Mutating an antibody Fv against a DUF3606 protein

The target was a DUF3606 domain-containing protein from an unclassified Mesorhizobium.

Target sequence: MQLPSTSLGYPYDVEAFGEKHGISREAAEVILHTNGPSRQKCDSAARSFVDFRNLREATVKPPAPSIK

Starting Fv, each chain numbered sequentially: VH: EVQLVQSGAEVKKPGSSVKVSCKASGGIFIFDRISWVRQAPGQGLEWMGGIILFFDKTNYAQKFQGRVTITADESTSTAYMELSSLRSEDTAVYYCARKDLLYPDISPSWGQGTLVTVSS VL: NFMLTQPHSVSESPGKTVTISCTRSSGSIGYNNVYWYQQRPGSAPTTVIYRNNKRPSGVPDRFSGSIDSSSNSASLTISGLKTEDEADYYCQSYDSGATYYVFGGGTKLTVL

This is the structural model for those sequences.
């Protein structure tokens, strides 16, 4: 009762990969298809994608005041 | 806001090639999927192919495999589509379209279109 | 590969509601996002719905998108129809793995 229509040759399930890296299903599909079958390449690509997104969000958002 | 600006209209002879450019401004180019879509007079939209520089991936529709080449230059934020062995039925408006893979909540955007006329 | 089938034309009166269907020939419509584009004569397409049911900024809330798994189709619904809505409408989706795109054949909406 498994039949991932697109995950043949993917090192991860698409939904699981998206959850693992905190990315949308569409981004996960692109990364898995582009970088599979290697888990290492897929994880590296996702980490790079997320790191760049997070850096970009930090530089374009107004900084929140730090209050402790 | 990303804007896509395409090169101007071209008139070509059968058997020649055409290369259309698409310059993106705004956004982060290497994470974009830039697609090329054509529309012959009175016809619908037809996907030709697309490129994602970050992943070094280029894909083509089967109909155009062997005649189309899609490339991109990160330093100028410009994508290119080259169609070879032109014939009269290649007369169409050629669009580039952008999908932001970095920010999926930004809607796809379209260039203004480039008319390519193939006539003897 | 798969096809997306749309009606060739639809028409309806101002103020009424129209629905344009987009039926996927193989694979589930629900597995890959659906996009809707509006193209007025002489103009480039613009996006009216992305990721199944989301509206870009500037698109009126009378435009909505939905997915129906039972008929394996997507729908664009335009309520409160206005004459300015007269255009061609295209649905678009992608294969599993997001390697290539497929457009529907397009629907000419006439507002009478």
């Amino acid at each position: 009762m498994q039949l991932p229509s697109t995950s043949l040759g993917y090192p991860y399930d698409v939904e699981a990969f998206g959850e693992k890296h905190g990315i949308s299903r569409e981004a996960a599909e692109v990364i898995l298809h582009t970088n599979g079958p290697s888990r290492q390449k897929c994880d590296s690509a996702a980490r790079s994608f997320v790191d760049f997104r997070n850096l970009r969000e930090a530089t374009v958002k107004p900084p929140a005041p730090s209050i402790k | 806001e990303v804007q896509l600006v395409q090169s101007g209209a071209e008139v070509k002879k059968p058997g020649s090639s055409v290369k259309v450019s698409c310059k993106a401004s705004g956004g982060i180019f290497i994470f974009d999927r830039i697609s090329w879509v054509r529309q012959a007079p009175g016809q619908g939209l037809e996907w030709m192919g697309g490129i994602i520089l970050f992943f070094d991936k280029t894909n083509y529709a089967q109909k155009f495999q062997g005649r189309v080449t899609i490339t991109a230059d990160e330093s100028t934020s410009t994508a290119y589509m080259e169609l070879s062995s032109l014939r009269s039925e290649d007369t169409a408006v050629y669009y580039c379209a952008r999908k932001d893979l970095l920010y999926p909540d930004i809607s796809p955007s379209w260039g203004q279109g480039t008319l390519v006329t193939v006539s003897s | 590969n798969f096809m997306l089938t749309q009606p060739h034309s639809v028409s309806e009166s101002p103020g009424k509601t129209v629905t344009i269907s987009c039926t996927r020939s193989s694979g589930s419509i629900g597995y890959n996002n659906v996009y809707w584009y509006q193209q007025r004569p002489g103009s480039a397409p613009t996006t009216v719905i992305y990721r199944n049911n989301k509206r870009p900024s500037g698109v009126p809330d009378r435009f909505s998108g939905s997915i129906d798994s039972s008929s394996n189709s997507a729908s664009l619904t335009i309520s409160g129809l206005k004459t300015e809505d007269e255009a061609d409408y295209y649905c678009q989706s992608y294969d599993s793995g997001a390697t290539y795109y497929v457009f529907g054949g397009g629907t000419k909406l006439t507002v009478l």

All structures and binding effects here were predictions, not laboratory measurements.

1. Heavy F31→L in CDR-H1 and light A98→L in CDR-L3 together outperformed the starting design in silico and became the template. Heavy L31 kept the old ring's packing against target F49 and F52. Light L98 settled against target E26, E29 and V30, a surface alanine had only grazed. Heavy framework E74 also gained a salt bridge to target R56. Fuller packing plausibly helped, but neither mutation was tested alone.

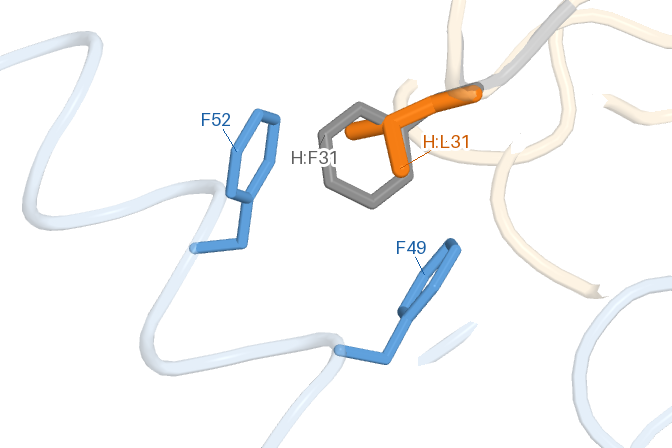
Heavy F31→L beside target F49 and F52, with the old binder laid onto the new pose (old side chain gray, new orange, target residues blue). The close-ups each come from a single predicted structure, whose polar contacts are dashed; the text follows the consensus of the predictions, so the two can differ.

2. Light Y31→R in CDR-L1 ranked about level with the template, which was retained. Arginine preserved the packing on target L8 and the backbone hydrogen bond to R25, and added a salt bridge to E29. Exposed charge pairs often gain little over contact with water.

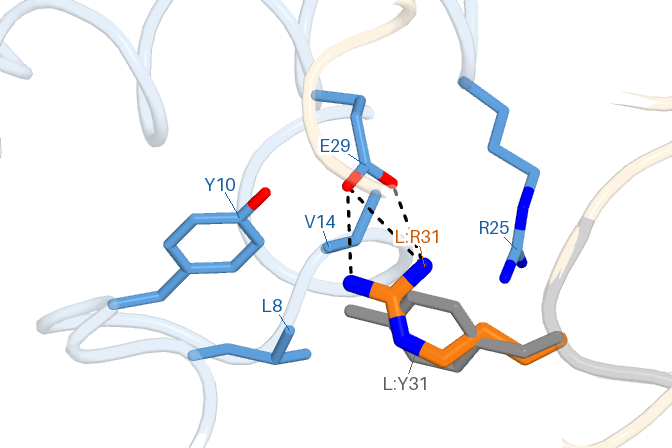
Light Y31→R near target L8, R25 and E29.

3. Light N33→Q in CDR-L1 made little difference to the ranking and was set aside. The longer amide exchanged a hydrogen bond to target E26 for packing against R25. Elsewhere, heavy Y103 gained a hydrogen bond to target R53, while light G97 lost its backbone bond to target Y10.

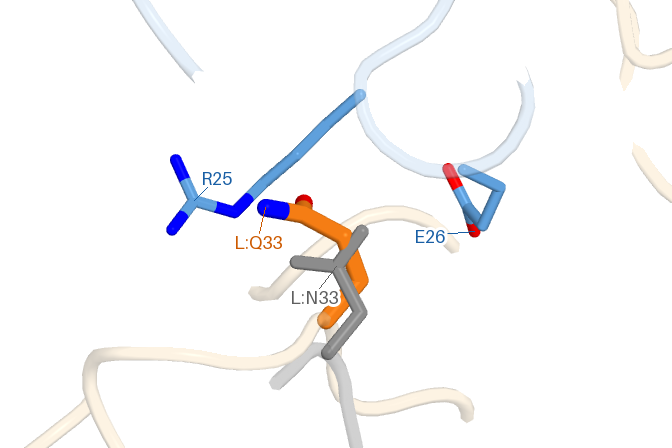
Light N33→Q beside target R25 and E26.

4. Heavy P104→L in CDR-H3 with light T99→I in CDR-L3 ranked worse and was dropped. The proline had rested on target S24 and the threonine had brushed H33, whereas neither replacement held a steady contact. Light Y94 also left target E26. Losing proline's rigidity may have contributed.

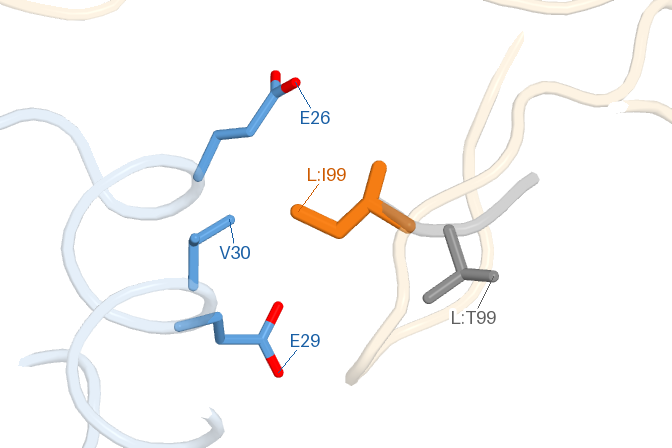
Light T99→I with target E26, E29 and V30, the old binder laid onto the new pose.

5. With light L98→M in CDR-L3, the ranking hardly moved, so leucine stayed. Methionine still lay against target E26 and V30 but gave up E29, while light Y94 gained a hydrogen bond to target E26. Either hydrophobic side chain appeared to suit this spot.

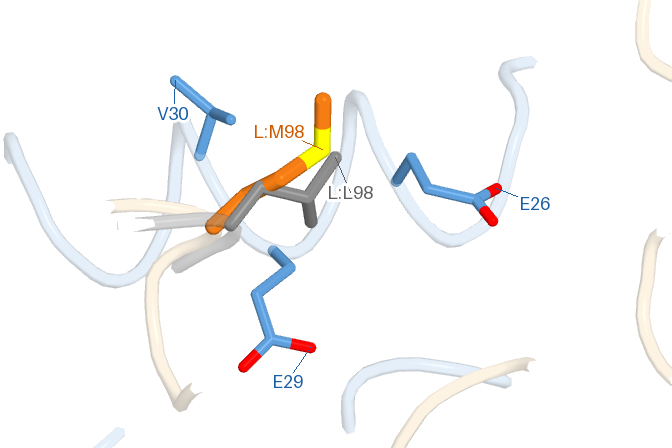
Light L98→M beside target E26, E29 and V30.

6. Light S96→I in CDR-L3 underperformed in silico and was discarded. Like serine, isoleucine only skimmed target Y10, E29 and H33, and neighboring light G97 lost its backbone bond to target Y10. Variant 3 had lost that bond without penalty, so the contacts did not fully explain the decline.

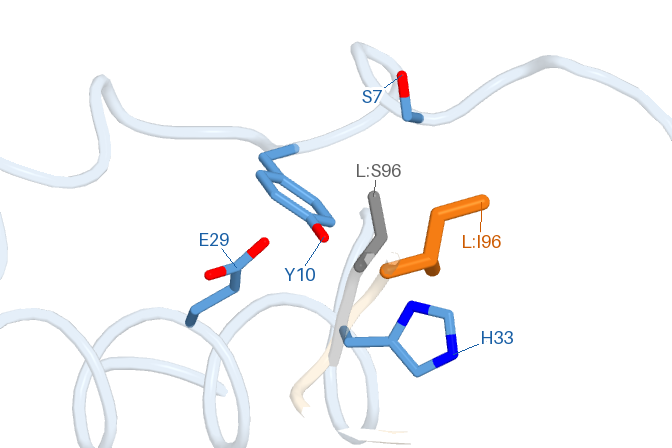
Light S96→I near target S7, Y10, E29 and H33.

7. Pairing heavy I28→S in CDR-H1 with light S96→R in CDR-L3 roughly matched the template, and neither was kept. Serine surrendered most of isoleucine's contact with target R56. Arginine turned glancing contacts into packing on target L8, Y10 and H33, and hydrogen-bonded to the L8 backbone. Gain and loss may have canceled.

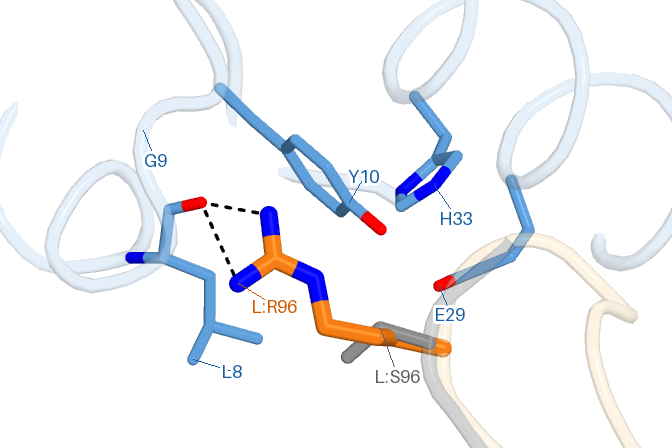
Light S96→R among target L8, Y10, E29 and H33.

8. Light N32→F in CDR-L1 ranked better and entered the template. Asparagine had hydrogen-bonded to target E29, which phenylalanine scarcely reached. Next door, however, light Y31 gained a hydrogen bond to target E29 and packing against V14. The benefit was probably indirect, with the ring helping to position its neighbor, although heavy I52 loosened from target V30.

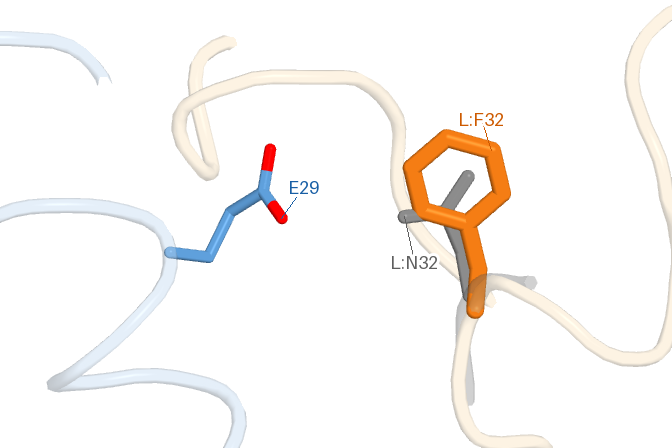
Light N32→F beside target E29.

9. The variant carrying heavy P104→Q in CDR-H3 and light Y35→K in CDR-L1 ranked worse and was not adopted. Glutamine kept proline's contact with target S24 and added a hydrogen bond to the I23 backbone. Lysine, despite its complementary charge, failed to replace tyrosine's hydrogen bond to target E26. Light N33 and Y94 lost that glutamate too, which may have outweighed the contacts gained elsewhere.

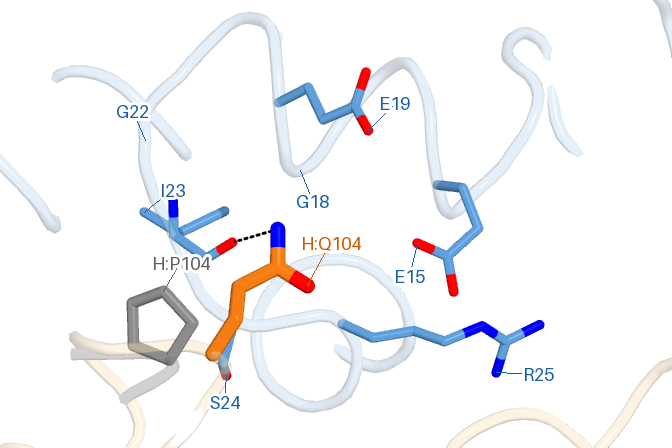
Heavy P104→Q near target G22, I23, S24 and R25.

10. Heavy I52→E in CDR-H2 underperformed the template in silico, so isoleucine remained. A faint contact with target V30 disappeared, as did the backbone-to-backbone bond between heavy L101 and target S24. A carboxylate is costly to strip of water and probably fitted poorly beside this hydrophobic surface.

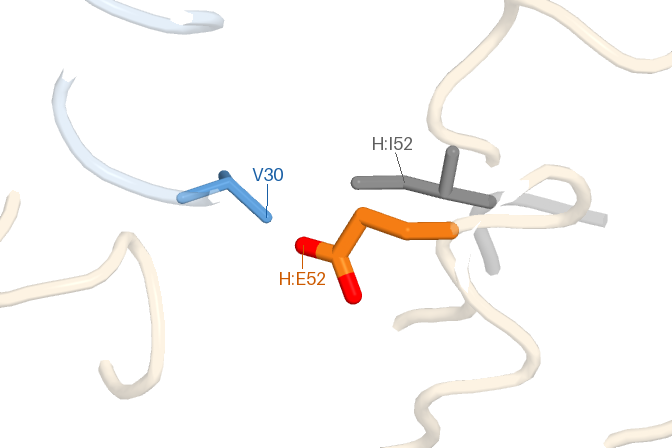
Heavy I52→E near target V30.

11. Heavy L31→F, a reversion in CDR-H1, ranked about the same and was not retained. Phenylalanine touched target F49 and F52, as leucine had, but not R53. The pose shifted, bringing CDR-H3 against target P62, P63 and S66. This tolerance hinted that light A98→L had mattered more in variant 1, although the template had since changed.

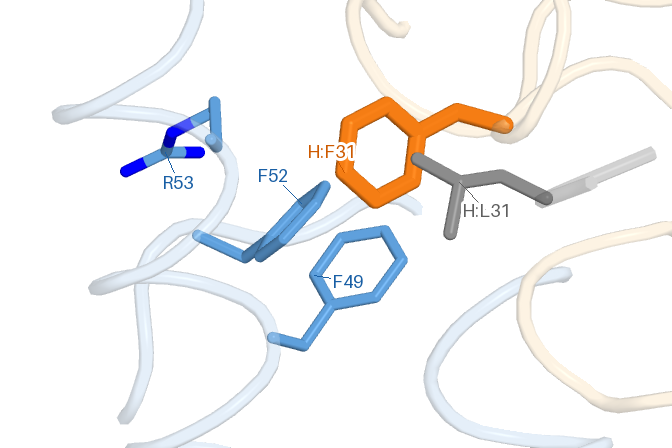
Heavy L31→F beside target F49, F52 and R53.

12. Heavy L101→Y and heavy Y103→N, both in CDR-H3, ranked far worse and were dropped. Heavy Y101 still leaned on target E26 but lacked leucine's backbone hydrogen bonding to S24. The short heavy N103 lost tyrosine's packing on target R53 and its hydrogen bond to E57. Either loss could have unseated the loop.

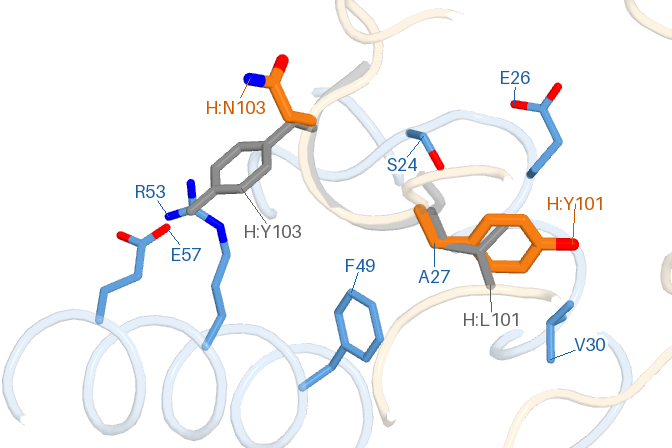
Heavy L101→Y and Y103→N with target S24, E26, R53 and E57.

13. Heavy L102→K in CDR-H3 outperformed the template by a wide margin in silico and was carried forward. Leucine had packed against target F49 and R53. Lysine kept only the R53 packing but added a backbone hydrogen bond to that residue. Its long stem may have preserved nonpolar contact while its charged tip favored water. With no new salt bridge and some contacts lost elsewhere, the size of the gain remained unexplained.

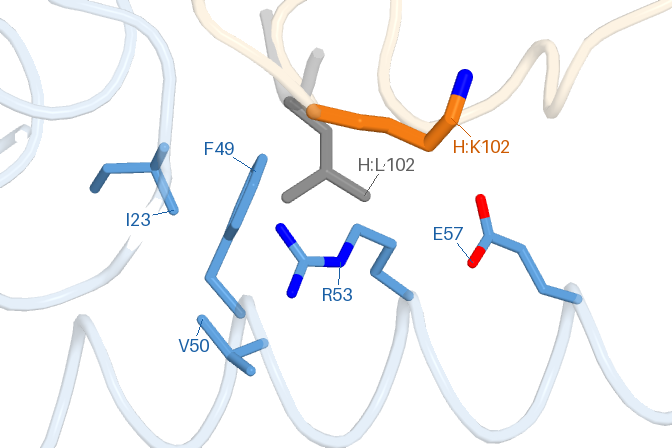
Heavy L102→K near target F49, R53 and E57.

14. Combining heavy F55→L in CDR-H2 with light F32→I in CDR-L1 ranked far worse, and both rings were retained. The variant could not be placed reliably on the target, so its contacts were unknown. Heavy F55 had spanned target V30, I31 and F49, while light F32 had only grazed target E29. Shrinking the former was a plausible cause, but variant 8 had shown that the latter also mattered.

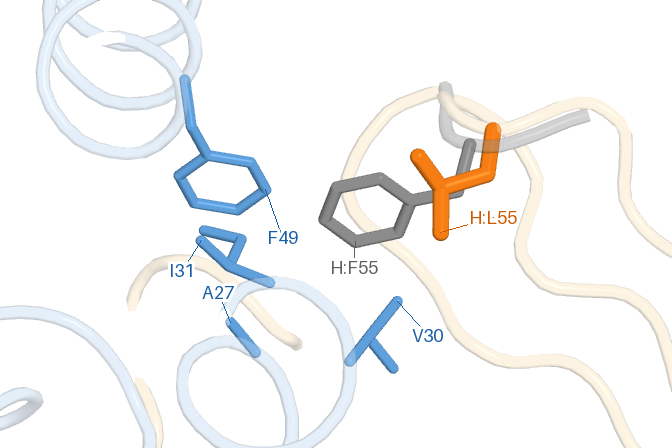
Heavy F55→L with target A27, V30, I31 and F49, the variant laid onto the earlier design's pose.

15. Heavy I28→R in CDR-H1 plus light R51→Y in CDR-L2 came out roughly even, leaving the template unchanged. Where isoleucine had packed against target R56 and E57, arginine put a like charge near R56. Tyrosine replaced a marginal contact with target E15 by packing on R25 and hydrogen-bonding to its backbone. Repulsion may have offset that gain, though other contacts also rearranged.

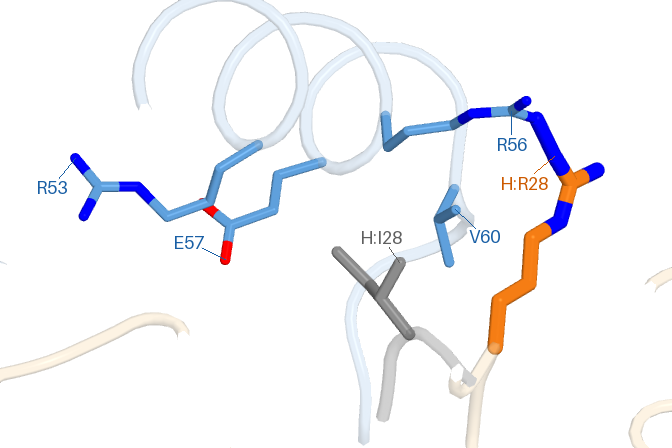
Heavy I28→R near target R53, R56 and E57.

16. Heavy K57→F in CDR-H2 ranked worse and was set aside. The ring kept lysine's contact with target V30 and also reached T34, while the light chain gained contacts with target E26 and E29. Nothing in these contacts accounted for the decline, though a partly exposed position might prefer a charged tip.

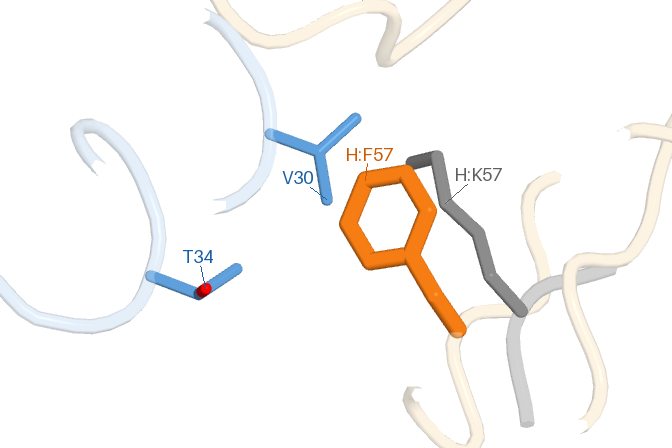
Heavy K57→F beside target V30 and T34.

17. Heavy Y103→D in CDR-H3 with light L98→P in CDR-L3 greatly underperformed in silico and was discarded. Tyrosine had engaged target R53 and E57, and leucine had covered target E26 and V30, but neither replacement made lasting contact. Light N33 and Y35 also lost their hydrogen bonds to target E26. As in variant 12, shortening heavy Y103 accompanied a steep fall, but its share could not be separated.

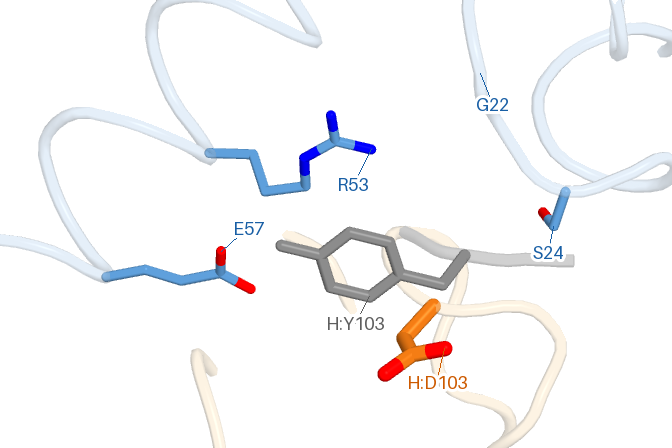
Heavy Y103→D with target G22, S24, R53 and E57.

Variant 13 was the best overall, ranking far better than the start, with a confidently predicted interface. It carried heavy F31→L and L102→K, and light N32→F and A98→L.

Final Fv: VH: EVQLVQSGAEVKKPGSSVKVSCKASGGIFILDRISWVRQAPGQGLEWMGGIILFFDKTNYAQKFQGRVTITADESTSTAYMELSSLRSEDTAVYYCARKDLKYPDISPSWGQGTLVTVSS VL: NFMLTQPHSVSESPGKTVTISCTRSSGSIGYFNVYWYQQRPGSAPTTVIYRNNKRPSGVPDRFSGSIDSSSNSASLTISGLKTEDEADYYCQSYDSGLTYYVFGGGTKLTVL

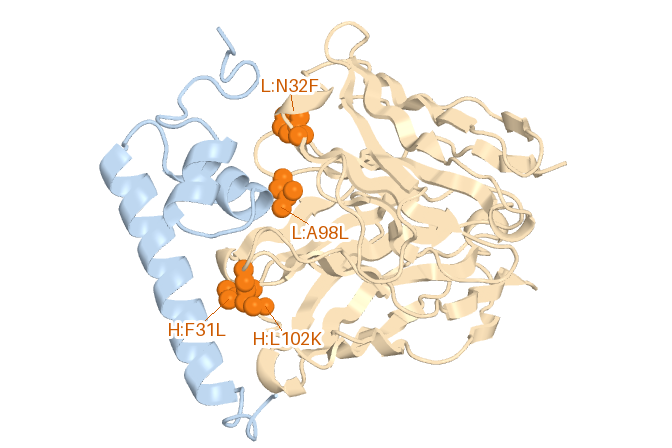
The final complex, with the target pale blue, the binder pale orange and side chains that differ from the start as orange spheres.

The predictions favored hydrophobic cover over target V30, I31, F49 and F52, supplied by heavy I30, L31, F54 and F55 and light L98. Phenylalanine served about as well at heavy 31, as did methionine at light 98. Around this patch, they favored hydrogen bonds from light N33 and Y35 to target E26, and from the heavy L101 backbone to target S24. Heavy K102 and aromatic Y103 lay along target R53, and acidic heavy E74 paired with target R56. The clearest individual gains came from lysine at heavy 102 and phenylalanine at light 32.

The predictions disfavored glutamate at heavy 52, phenylalanine at heavy 57 and isoleucine at light 96. Paired mutations also cautioned, less directly, against shrinking heavy F55 or Y103, replacing heavy P104, or stripping the light chain's contacts from target E26.